Side-chain swaps in an antibody Fv modelled against a tail fiber assembly protein

The target was a tail fiber assembly protein from Enterobacteriaceae.

Target sequence (residues unprefixed): MMKYLWSVKNNAFFPVALKKNYIAAGWDLSDATPINDEIAAEFMSNPPTGKIRGASSDGMPIWLDVEPEPTPPEITLLPEE

Starting Fv (heavy chain H:, light chain L:, each numbered sequentially): VH: QVQLQQSGADLVRPGASVKLSCTASGFDIDDYIIHWVKQRPEQGLEWIGRIYADFDSIKYAPKFQDKATLTADTSSNTAYLQLSSLTSEDTAVYYCGRFYFDDSWGQGTTLTVSS VL: DIVMTQSQKLMSTSVGDRVSITCKASQIVNNHLAWYQQKPGQSPKPLIYLASTRHTGVPDRFTGSGSGTDFTLTINNVQSDDLADYFCLQYLTLPRTFGAGTKLELK

Structure prediction before any mutation:
Amino acid sequence: MMKYLWSVKNNAFFPVALKKNYIAAGWDLSDATPINDEIAAEFMSNPPTGKIRGASSDGMPIWLDVEPEPTPPEITLLPEE
Amino acid sequence: QVQLQQSGADLVRPGASVKLSCTASGFDIDDYIIHWVKQRPEQGLEWIGRIYADFDSIKYAPKFQDKATLTADTSSNTAYLQLSSLTSEDTAVYYCGRFYFDDSWGQGTTLTVSS
Amino acid sequence: DIVMTQSQKLMSTSVGDRVSITCKASQIVNNHLAWYQQKPGQSPKPLIYLASTRHTGVPDRFTGSGSGTDFTLTINNVQSDDLADYFCLQYLTLPRTFGAGTKLELK
């Protein structure tokens, strides 16, 4: 039996054994589905450098590129006008 | 032990509807995702959709959105594929499967749509 | 839809040979690729998932490799029991799509 549910809405994993506890605590698990244990282990771990967890259109967890922090606007004081 | 038993071969007329069944033993269907696949000799394997009965979570391939309806009855441990407005293009073998780790496929149901 | 291309429809081999069956995705599918074996009159049987992880009970002579778009199923020391059709499946992008298959037969 798989150990985790994966929820795209929550971008999170939920232990199957605690499913009822999370629902009773008010979590919306209506989109959650069981997921392969090896996939869960990879995507519950710390993201690789420059990555953030997201979901594919099949609903699989994937690593997305973190968009580079915008270059701070050149701080230009108002022109001395 | 883990088994998916599908309903027997069916011969139906164009324009009718049919409901194919897939009964699980050795596991509860509301603990797993059940997938459905169509196979034709010249067209190969096509994924129809999937259902997770515990939350009534269903997804369809766009091609089958208006053709197929997936349901499940957890009290009988059975998943269903309903096909509507049948044409000769629906003549195929249909499989149900519990995919991911320790995959189990049903034996297939042959559907023949004949005028 | 992601098109999964198995460029070889038919491969002839001999018992004891090493065979490589390829599968190319039209878009990146990461490692979300599975391989299936199907013999006439039977349902498909799982071989490989996550591009390279063997399903329980699959002999070591079956190996999967590749990532992204280019994938290979290698059968070492081919046995007569390995003569079948082989299909890849991507399960990253909806809808899930299968390759058209490669038939492995004896020379």

Every structure and outcome below reflects a computed prediction of the interface, not a laboratory measurement.

Step 1. The starting design received H:p.Ile33Leu, L:p.His32Tyr and L:p.Thr93Asp. H:Ile33 (CDR-H1) had rested against Thr33 and Pro34, L:His32 (CDR-L1) had touched Met60, and L:Thr93 (CDR-L3) had grazed Ser57 and Asp58. Our model suggested that the swaps greatly enhanced recognition of the target, and the variant became the incumbent, the best design so far. L:Tyr32 kept Met60, reached Ile39 and hydrogen-bonded to the Pro61 backbone. L:Asp93 hydrogen-bonded to Ser57, while H:Leu33 kept only Thr33. Elsewhere, H:Phe55 gained Ile23 and H:Lys59 bonded to the Asp58 backbone. The longer ring and added hydrogen bonds probably helped, though no swap was isolated.

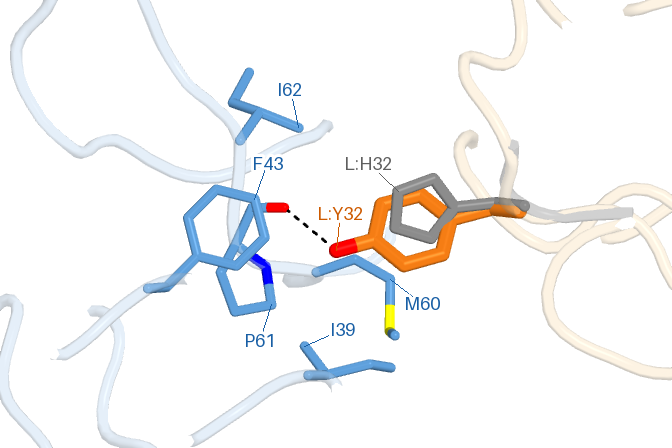
L:p.His32Tyr near Ile39, Met60 and Pro61, with the old side chain gray, the new one orange and target residues blue. In every panel, a dashed line is a polar contact in that particular model; the discussion ignores those that don't recur across predictions.

Step 2. H:p.Asp31Asn, L:p.Tyr49Phe and L:p.Asp93Glu altered a light contact with Met1, Met2 and Pro34, a framework hydrogen bond to Glu38, and the bond to Ser57, respectively. According to the structural model, binding was essentially unaffected, and the incumbent stayed. L:Phe49, lacking a hydroxyl, lost the Glu38 bond, while L:Glu93 bonded to both the side chain and backbone of Ser57. H:Asn31 remained peripheral. The Glu38 bond appeared dispensable, and either acid seemed to suit Ser57.

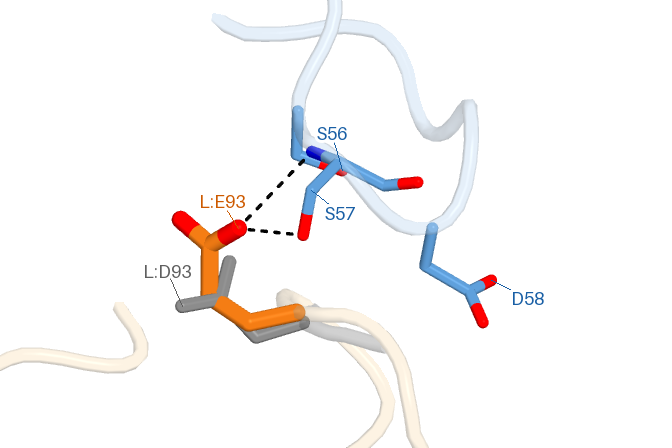
L:p.Asp93Glu beside Ser56, Ser57 and Asp58.

Step 3. H:p.Arg50Leu replaced a CDR-H2 residue that brushed Thr33, and L:p.Tyr91Asn replaced a CDR-L3 ring lying against Met60. In this variant, the binder's predicted hold on the target was much weaker, and both swaps were dropped. The complex could not be modelled reliably. A small polar amide probably covered the methionine poorly, although the lost arginine may also have mattered.

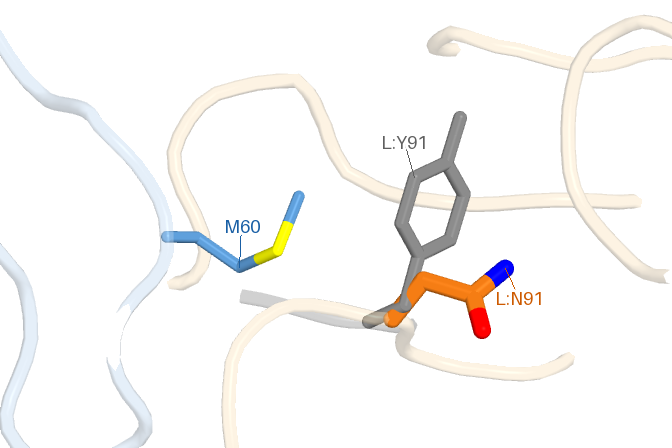
L:p.Tyr91Asn next to Met60.

Step 4. This step combined H:p.Ser57Arg, H:p.Phe101Met and L:p.Tyr32Gly. H:Ser57 had skimmed Ser30, Asp31 and Thr33, H:Phe101 (CDR-H3) had touched Asn36, and L:Tyr32 had engaged Ile39, Met60 and Pro61. Our model suggested that the combination severely hindered recognition, so it was discarded. No dependable binding arrangement emerged. Glycine offered neither the ring nor its hydrogen bond, making it a plausible but unproven cause.

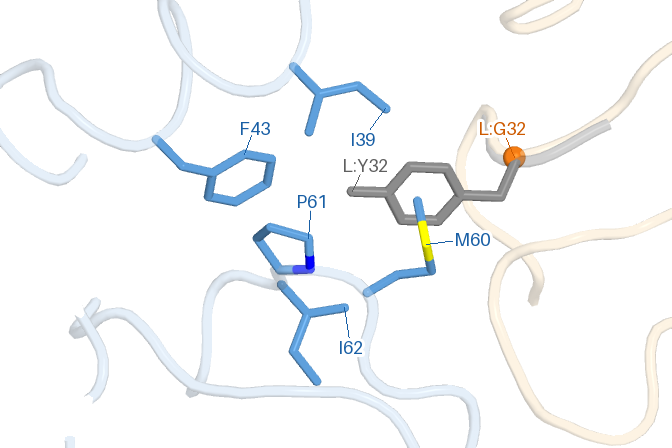
L:p.Tyr32Gly near Ile39, Met60 and Pro61, with the variant overlaid on the earlier design's pose.

Step 5. H:p.Asp54Tyr replaced a CDR-H2 salt bridge partner of Lys19. L:p.Leu92Asn replaced a residue that leaned on Ser56 and made backbone hydrogen bonds to Ser56 and Asp58. According to the structural model, the pair increased binding, and the variant became the incumbent. H:Tyr54 lay against Lys19, and L:Asn92 retained only the backbone bonds. H:Phe55 lost Lys19, and L:Leu94 no longer rested on Ser57. An aromatic ring can suit lysine's long aliphatic stem, but the contacts did not clearly explain the gain.

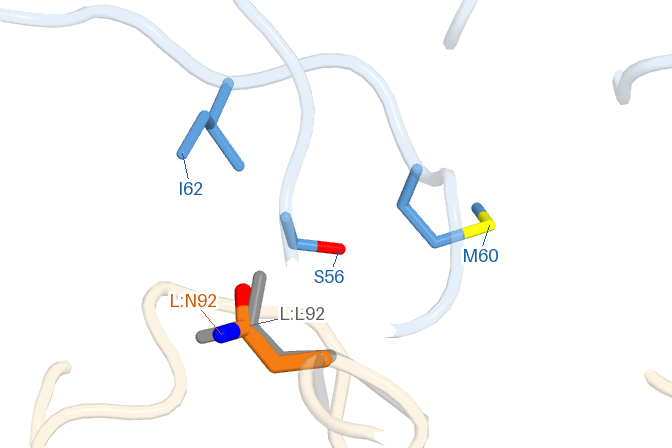
L:p.Leu92Asn near Ser56, Met60 and Ile62.

Step 6. H:p.Tyr54Asp and L:p.Asp93Thr restored starting residues in place of those contacting Lys19 and Ser57, while L:p.Tyr32Asp replaced the ring on Ile39, Met60 and Pro61. The variant's predicted hold was far weaker, and the incumbent was retained. Its placement on the target was uncertain. A short, charged side chain probably suited the hydrophobic Met60 patch badly, though the reversions could have contributed.

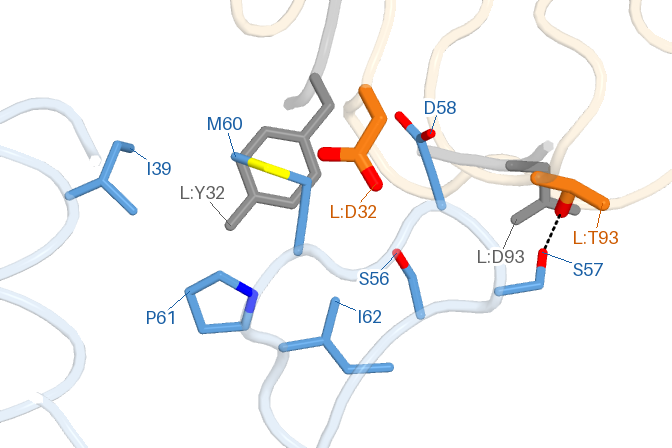
L:p.Tyr32Asp and L:p.Asp93Thr with Ile39, Ser57, Asp58, Met60 and Pro61.

Step 7. H:p.Tyr54Phe and L:p.Tyr32Trp exchanged the tyrosines facing Lys19 and the Met60 patch for other aromatics. Our model suggested that this strongly hindered recognition, and neither swap was kept. Yet H:Phe54 still touched Lys19, and L:Trp32 kept the tyrosine's contacts, including the Pro61 bond, while adding Phe43 and Ile62. The contacts did not account for the decline, and wider coverage alone did not make a better design.

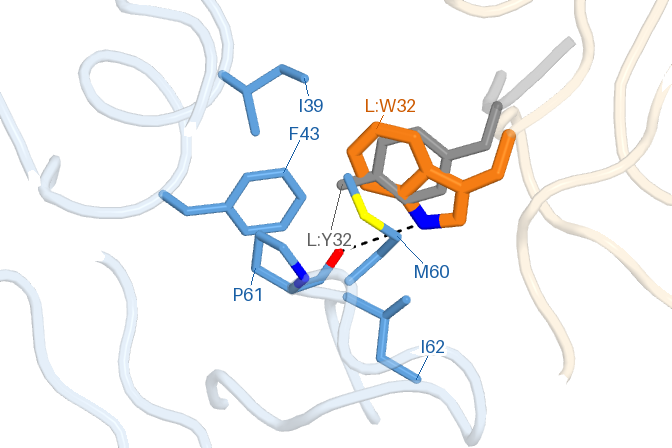
L:p.Tyr32Trp among Ile39, Phe43, Met60, Pro61 and Ile62.

Step 8. H:p.Leu33Phe enlarged the residue on Thr33, and L:p.Tyr32Gln replaced the ring on Ile39, Met60 and Pro61. According to the structural model, binding fell sharply, and the incumbent stood. The model found no trustworthy pose. Glutamine can donate a hydrogen bond but lacks a broad nonpolar face, and phenylalanine may have crowded its site; either could have been responsible.

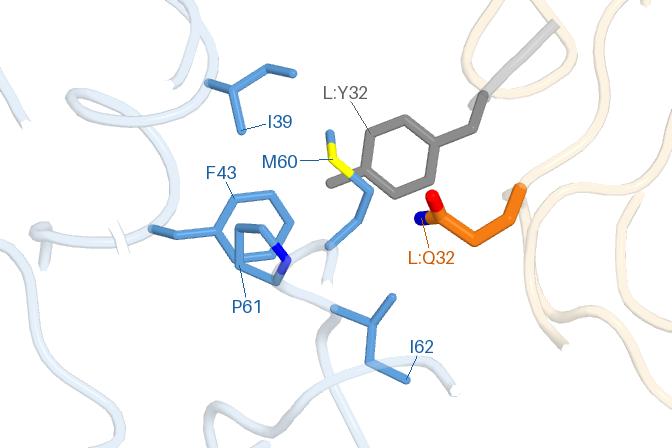
L:p.Tyr32Gln near Ile39, Met60 and Pro61.

Step 9. H:p.Tyr52Thr and H:p.Phe55His changed neighboring CDR-H2 rings. H:Tyr52 had covered Leu5, Ala32, Thr33 and Pro34, and H:Phe55 had covered Leu5, Ile23, Leu29, Ser30 and Ala32. The binder's modelled hold was much weaker, and the pair was rejected. H:Thr52 only grazed Thr33, H:His55 made no lasting contact, and H:Tyr54 lost Lys19. A new H:Arg50 salt bridge to Asp58 did not compensate. Smaller, more polar residues apparently left this largely hydrophobic patch uncovered.

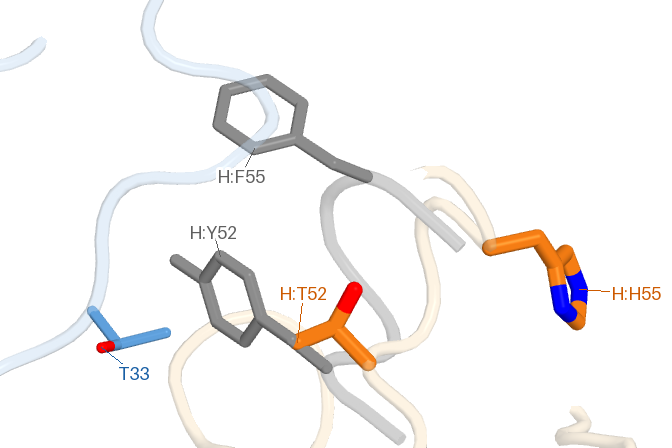
H:p.Tyr52Thr and H:p.Phe55His with Thr33, the old binder overlaid on the new pose.

Step 10. H:p.Asp31Glu, H:p.Phe101Val and L:p.Leu50Arg (CDR-L2) replaced residues touching Met1, Asn36 and Ile39, respectively. Our model suggested that they did not appreciably affect recognition, so none was adopted. H:Glu31 merely brushed Pro34, H:Val101 kept Asn36, and L:Arg50 kept Ile39 while forming a salt bridge with Glu42. L:Tyr32 traded Ile39 for Ile62. These positions seemed tolerant, and the added charge pair brought no net benefit.

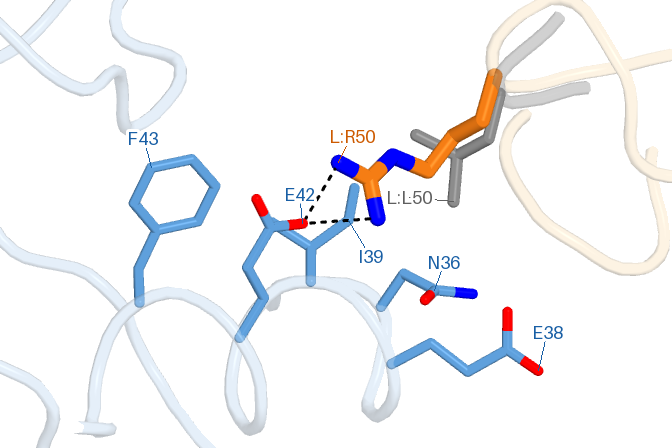
L:p.Leu50Arg near Glu38, Ile39 and Glu42.

Step 11. H:p.Leu33Phe, at the Thr33 contact, was paired with L:p.Tyr49Leu, at the Glu38 hydrogen bond. According to the structural model, binding decreased greatly, and the incumbent remained. H:Phe33 still touched Thr33, whereas L:Leu49 had no stable partner. H:Lys59 lost its Asp58 bond, while salt bridges formed from H:Asp31 to Lys19 and H:Arg50 to Asp58. Because step 2 had tolerated losing the Glu38 bond, the bulk of H:Phe33, shared with step 8, was the likelier cause.

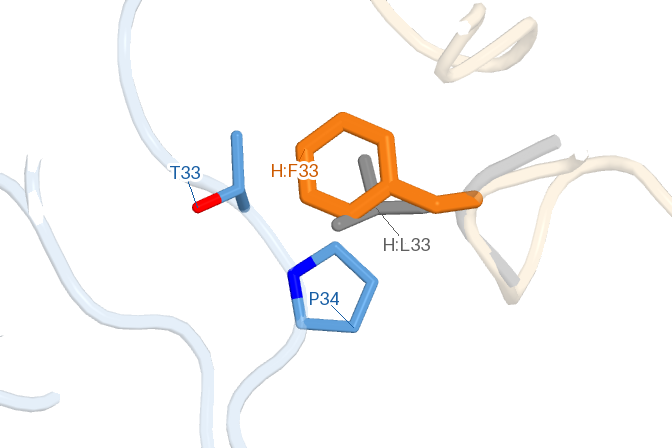
H:p.Leu33Phe beside Thr33 and Pro34.

Step 12. H:p.Phe101Leu changed the Asn36 contact, and L:p.Leu94Lys changed a residue whose backbone bonded to Ser57. The variant's predicted hold was about the same, and the incumbent was kept. H:Leu101 touched Asn36 only faintly, and L:Lys94 preserved the bond. A main-chain interaction could presumably survive a very different side chain.

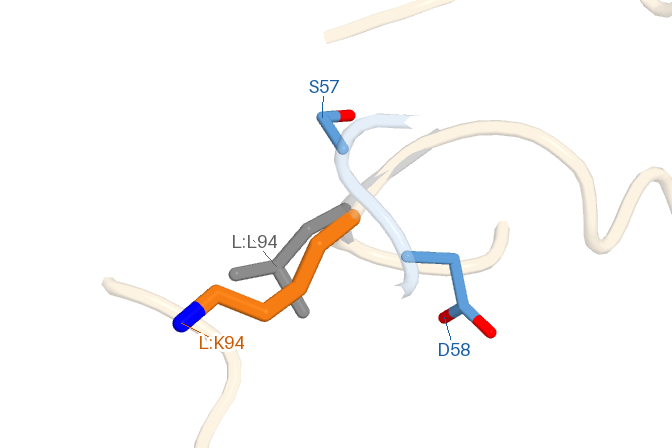
L:p.Leu94Lys beside Ser57 and Asp58.

Step 13. H:p.Tyr52His, L:p.Leu50Gln and L:p.Tyr91Leu replaced, respectively, the ring spanning Leu5 and Ala32 to Pro34, a contact with Ile39, and a ring on Met60. Our model suggested that recognition was badly hindered, and the swaps were abandoned. No reliable complex was obtained. Since arginine had been tolerated in place of L:Leu50, the lost tyrosines were the more probable cause, as in steps 3 and 9.

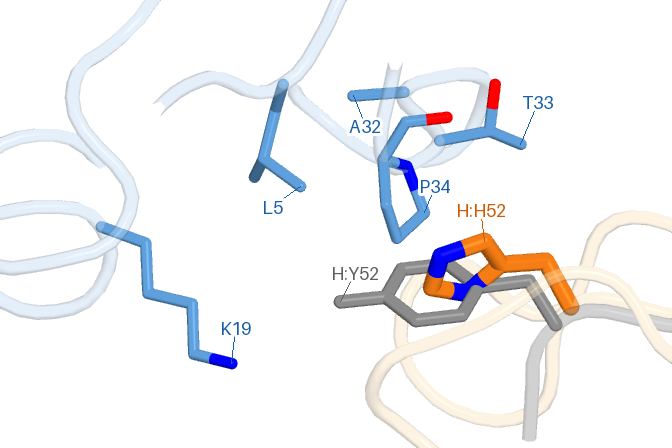
H:p.Tyr52His near Leu5, Ala32, Thr33 and Pro34, with the variant overlaid on the earlier design's pose.

Step 14. H:p.Phe55Tyr added a hydroxyl to the ring contacting Leu5, Ile23 and Leu29, while L:p.Asp93Tyr and L:p.Leu94Ala replaced residues bonded to Ser57. According to the structural model, binding dropped steeply, and the incumbent stayed. H:Tyr55 bonded to the Leu29 backbone but lost Leu5, Ile23 and Ala32, and H:Tyr52 also lost Leu5. L:Tyr93 gave up the Ser57 bond, whereas L:Ala94 kept its own. The hydroxyl may have displaced the ring from its nonpolar site, with the lost acid adding to the cost.

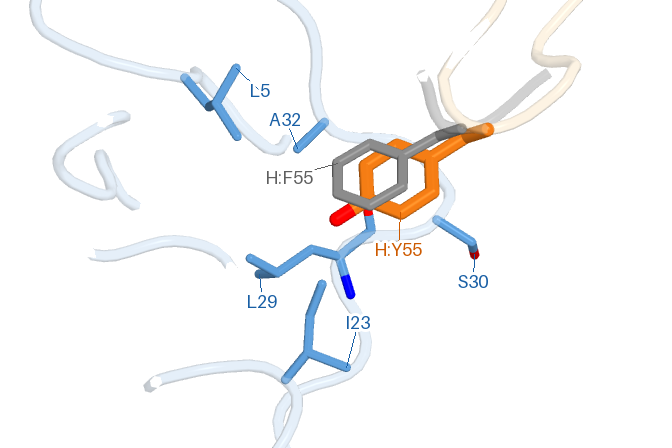
H:p.Phe55Tyr with Leu5, Ile23, Leu29, Ser30 and Ala32.

Step 15. H:p.Phe55Tyr, on the Leu5 patch, was combined with L:p.Arg96Glu, which reversed the charge of a CDR-L3 salt bridge partner of Asp58. The binder's computed hold was far weaker, and both swaps were dropped. H:Tyr55 again lost Leu5, Ile23 and Ala32. L:Glu96 placed a negative charge close to Asp58, although H:Arg50 took over the salt bridge. Repulsion and poorer hydrophobic contact probably both contributed.

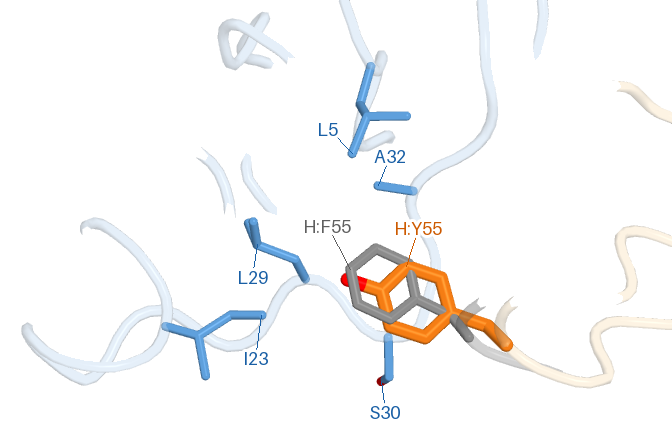
H:p.Phe55Tyr near Leu5, Ile23 and Leu29.

Step 16. H:p.Phe55Leu, L:p.Tyr91Phe and L:p.Arg96Tyr altered the residues engaging the Leu5 patch, Met60 and Asp58, respectively. Our model suggested that they greatly hindered recognition, and none was carried forward. H:Leu55 reached only Leu29 and Ala32, L:Phe91 kept Met60, and L:Tyr96 made no persistent contact. The hydrogen bonds from H:Lys59 and L:Asn92 to Asp58, and from L:Leu94 to Ser57, disappeared. Leucine seemed too small for the patch, and removing the arginine may have loosened the neighboring polar network.

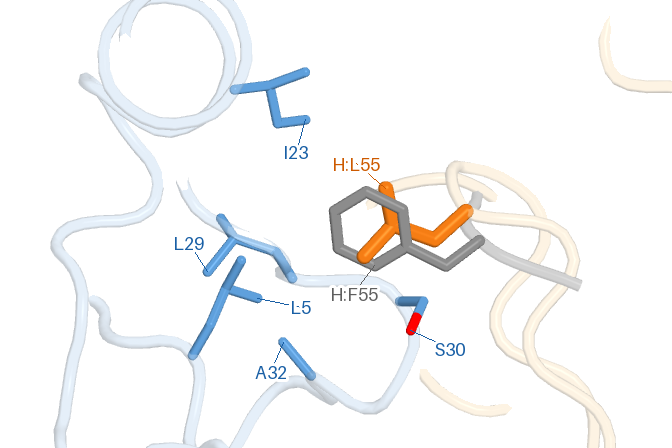
H:p.Phe55Leu with Leu5, Ile23, Leu29 and Ala32.

Step 17. L:p.Tyr49Glu replaced the Glu38 partner, while L:p.Asn92Lys and L:p.Leu94Met replaced residues whose backbones bonded to the Ser56 to Asp58 stretch. According to the structural model, binding was effectively unaffected, leaving the incumbent in place. L:Glu49 bonded to Asn36 instead. The backbone bonds persisted, L:Met94 rested against Ser57, and L:Asp93 added a bond to the Ser57 backbone. As in step 12, main-chain contacts appeared to allow varied side chains.

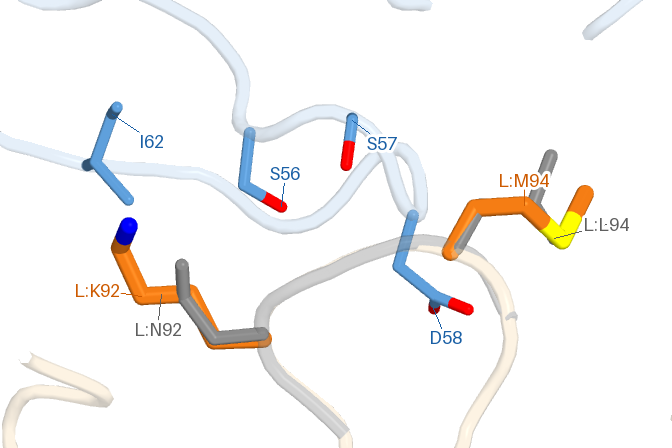
L:p.Asn92Lys and L:p.Leu94Met along Ser56, Ser57 and Asp58.

Step 18. H:p.Tyr100Thr replaced a CDR-H3 ring that lightly touched Ile35, Asn36 and Met60, and L:p.Tyr32Ile replaced the ring on Ile39, Met60 and Pro61. The variant's predicted hold was much weaker, and it was rejected. H:Thr100 had no consistent contact, and L:Ile32 only skimmed Met60, without the Pro61 bond. Hydrophobicity alone seemed insufficient without tyrosine's reach and hydroxyl, though the heavy-chain swap may have shared the blame.

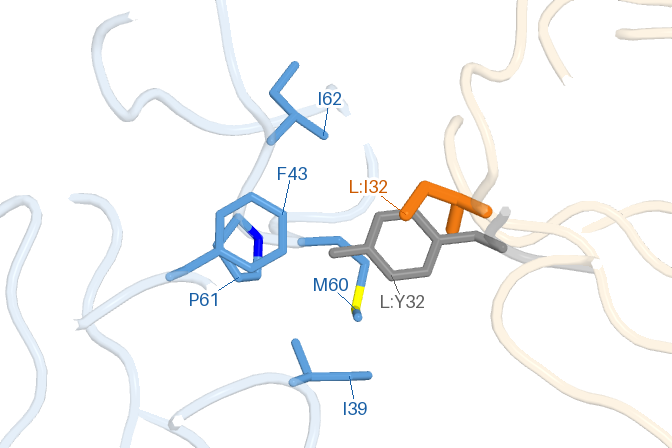
L:p.Tyr32Ile near Ile39, Met60 and Pro61.

The best design overall came from step 5 and carried H:p.Ile33Leu, H:p.Asp54Tyr, L:p.His32Tyr, L:p.Leu92Asn and L:p.Thr93Asp. It was predicted to bind far better than the starting design, with a confidently modelled interface.

Final sequence: VH: QVQLQQSGADLVRPGASVKLSCTASGFDIDDYLIHWVKQRPEQGLEWIGRIYAYFDSIKYAPKFQDKATLTADTSSNTAYLQLSSLTSEDTAVYYCGRFYFDDSWGQGTTLTVSS VL: DIVMTQSQKLMSTSVGDRVSITCKASQIVNNYLAWYQQKPGQSPKPLIYLASTRHTGVPDRFTGSGSGTDFTLTINNVQSDDLADYFCLQYNDLPRTFGAGTKLELK

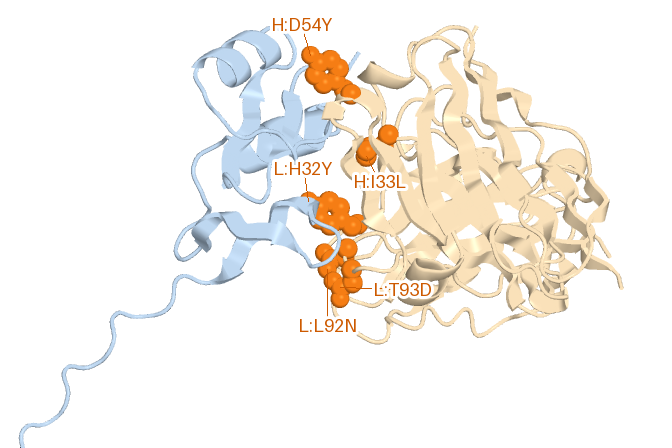
The final complex, with the target pale blue, the binder pale orange and side chains differing from the start as orange spheres.

Although swaps were never tested singly, the predictions favored coverage of two hydrophobic patches and a polar loop. On Ile39, Met60 and Pro61, they favored L:Tyr32, with its backbone hydrogen bond, supported by L:Tyr91 on Met60. Around Leu5, Ile23, Leu29 and Ala32, they favored H:Tyr52 and H:Phe55, with H:Tyr54 against Lys19 and the moderately sized H:Leu33 on Thr33. Along Ser56 to Asp58, they favored an acid at L:93, the positive charge of L:Arg96 and intact backbone bonds from L:92 and L:94.

Side chains at H:31, H:101, L:49, L:50, L:92 and L:94 could often vary without a predicted gain or loss. The predictions disfavored variants that replaced the key rings, even with other aromatics, put phenylalanine at H:33, or removed or reversed the charge facing Asp58.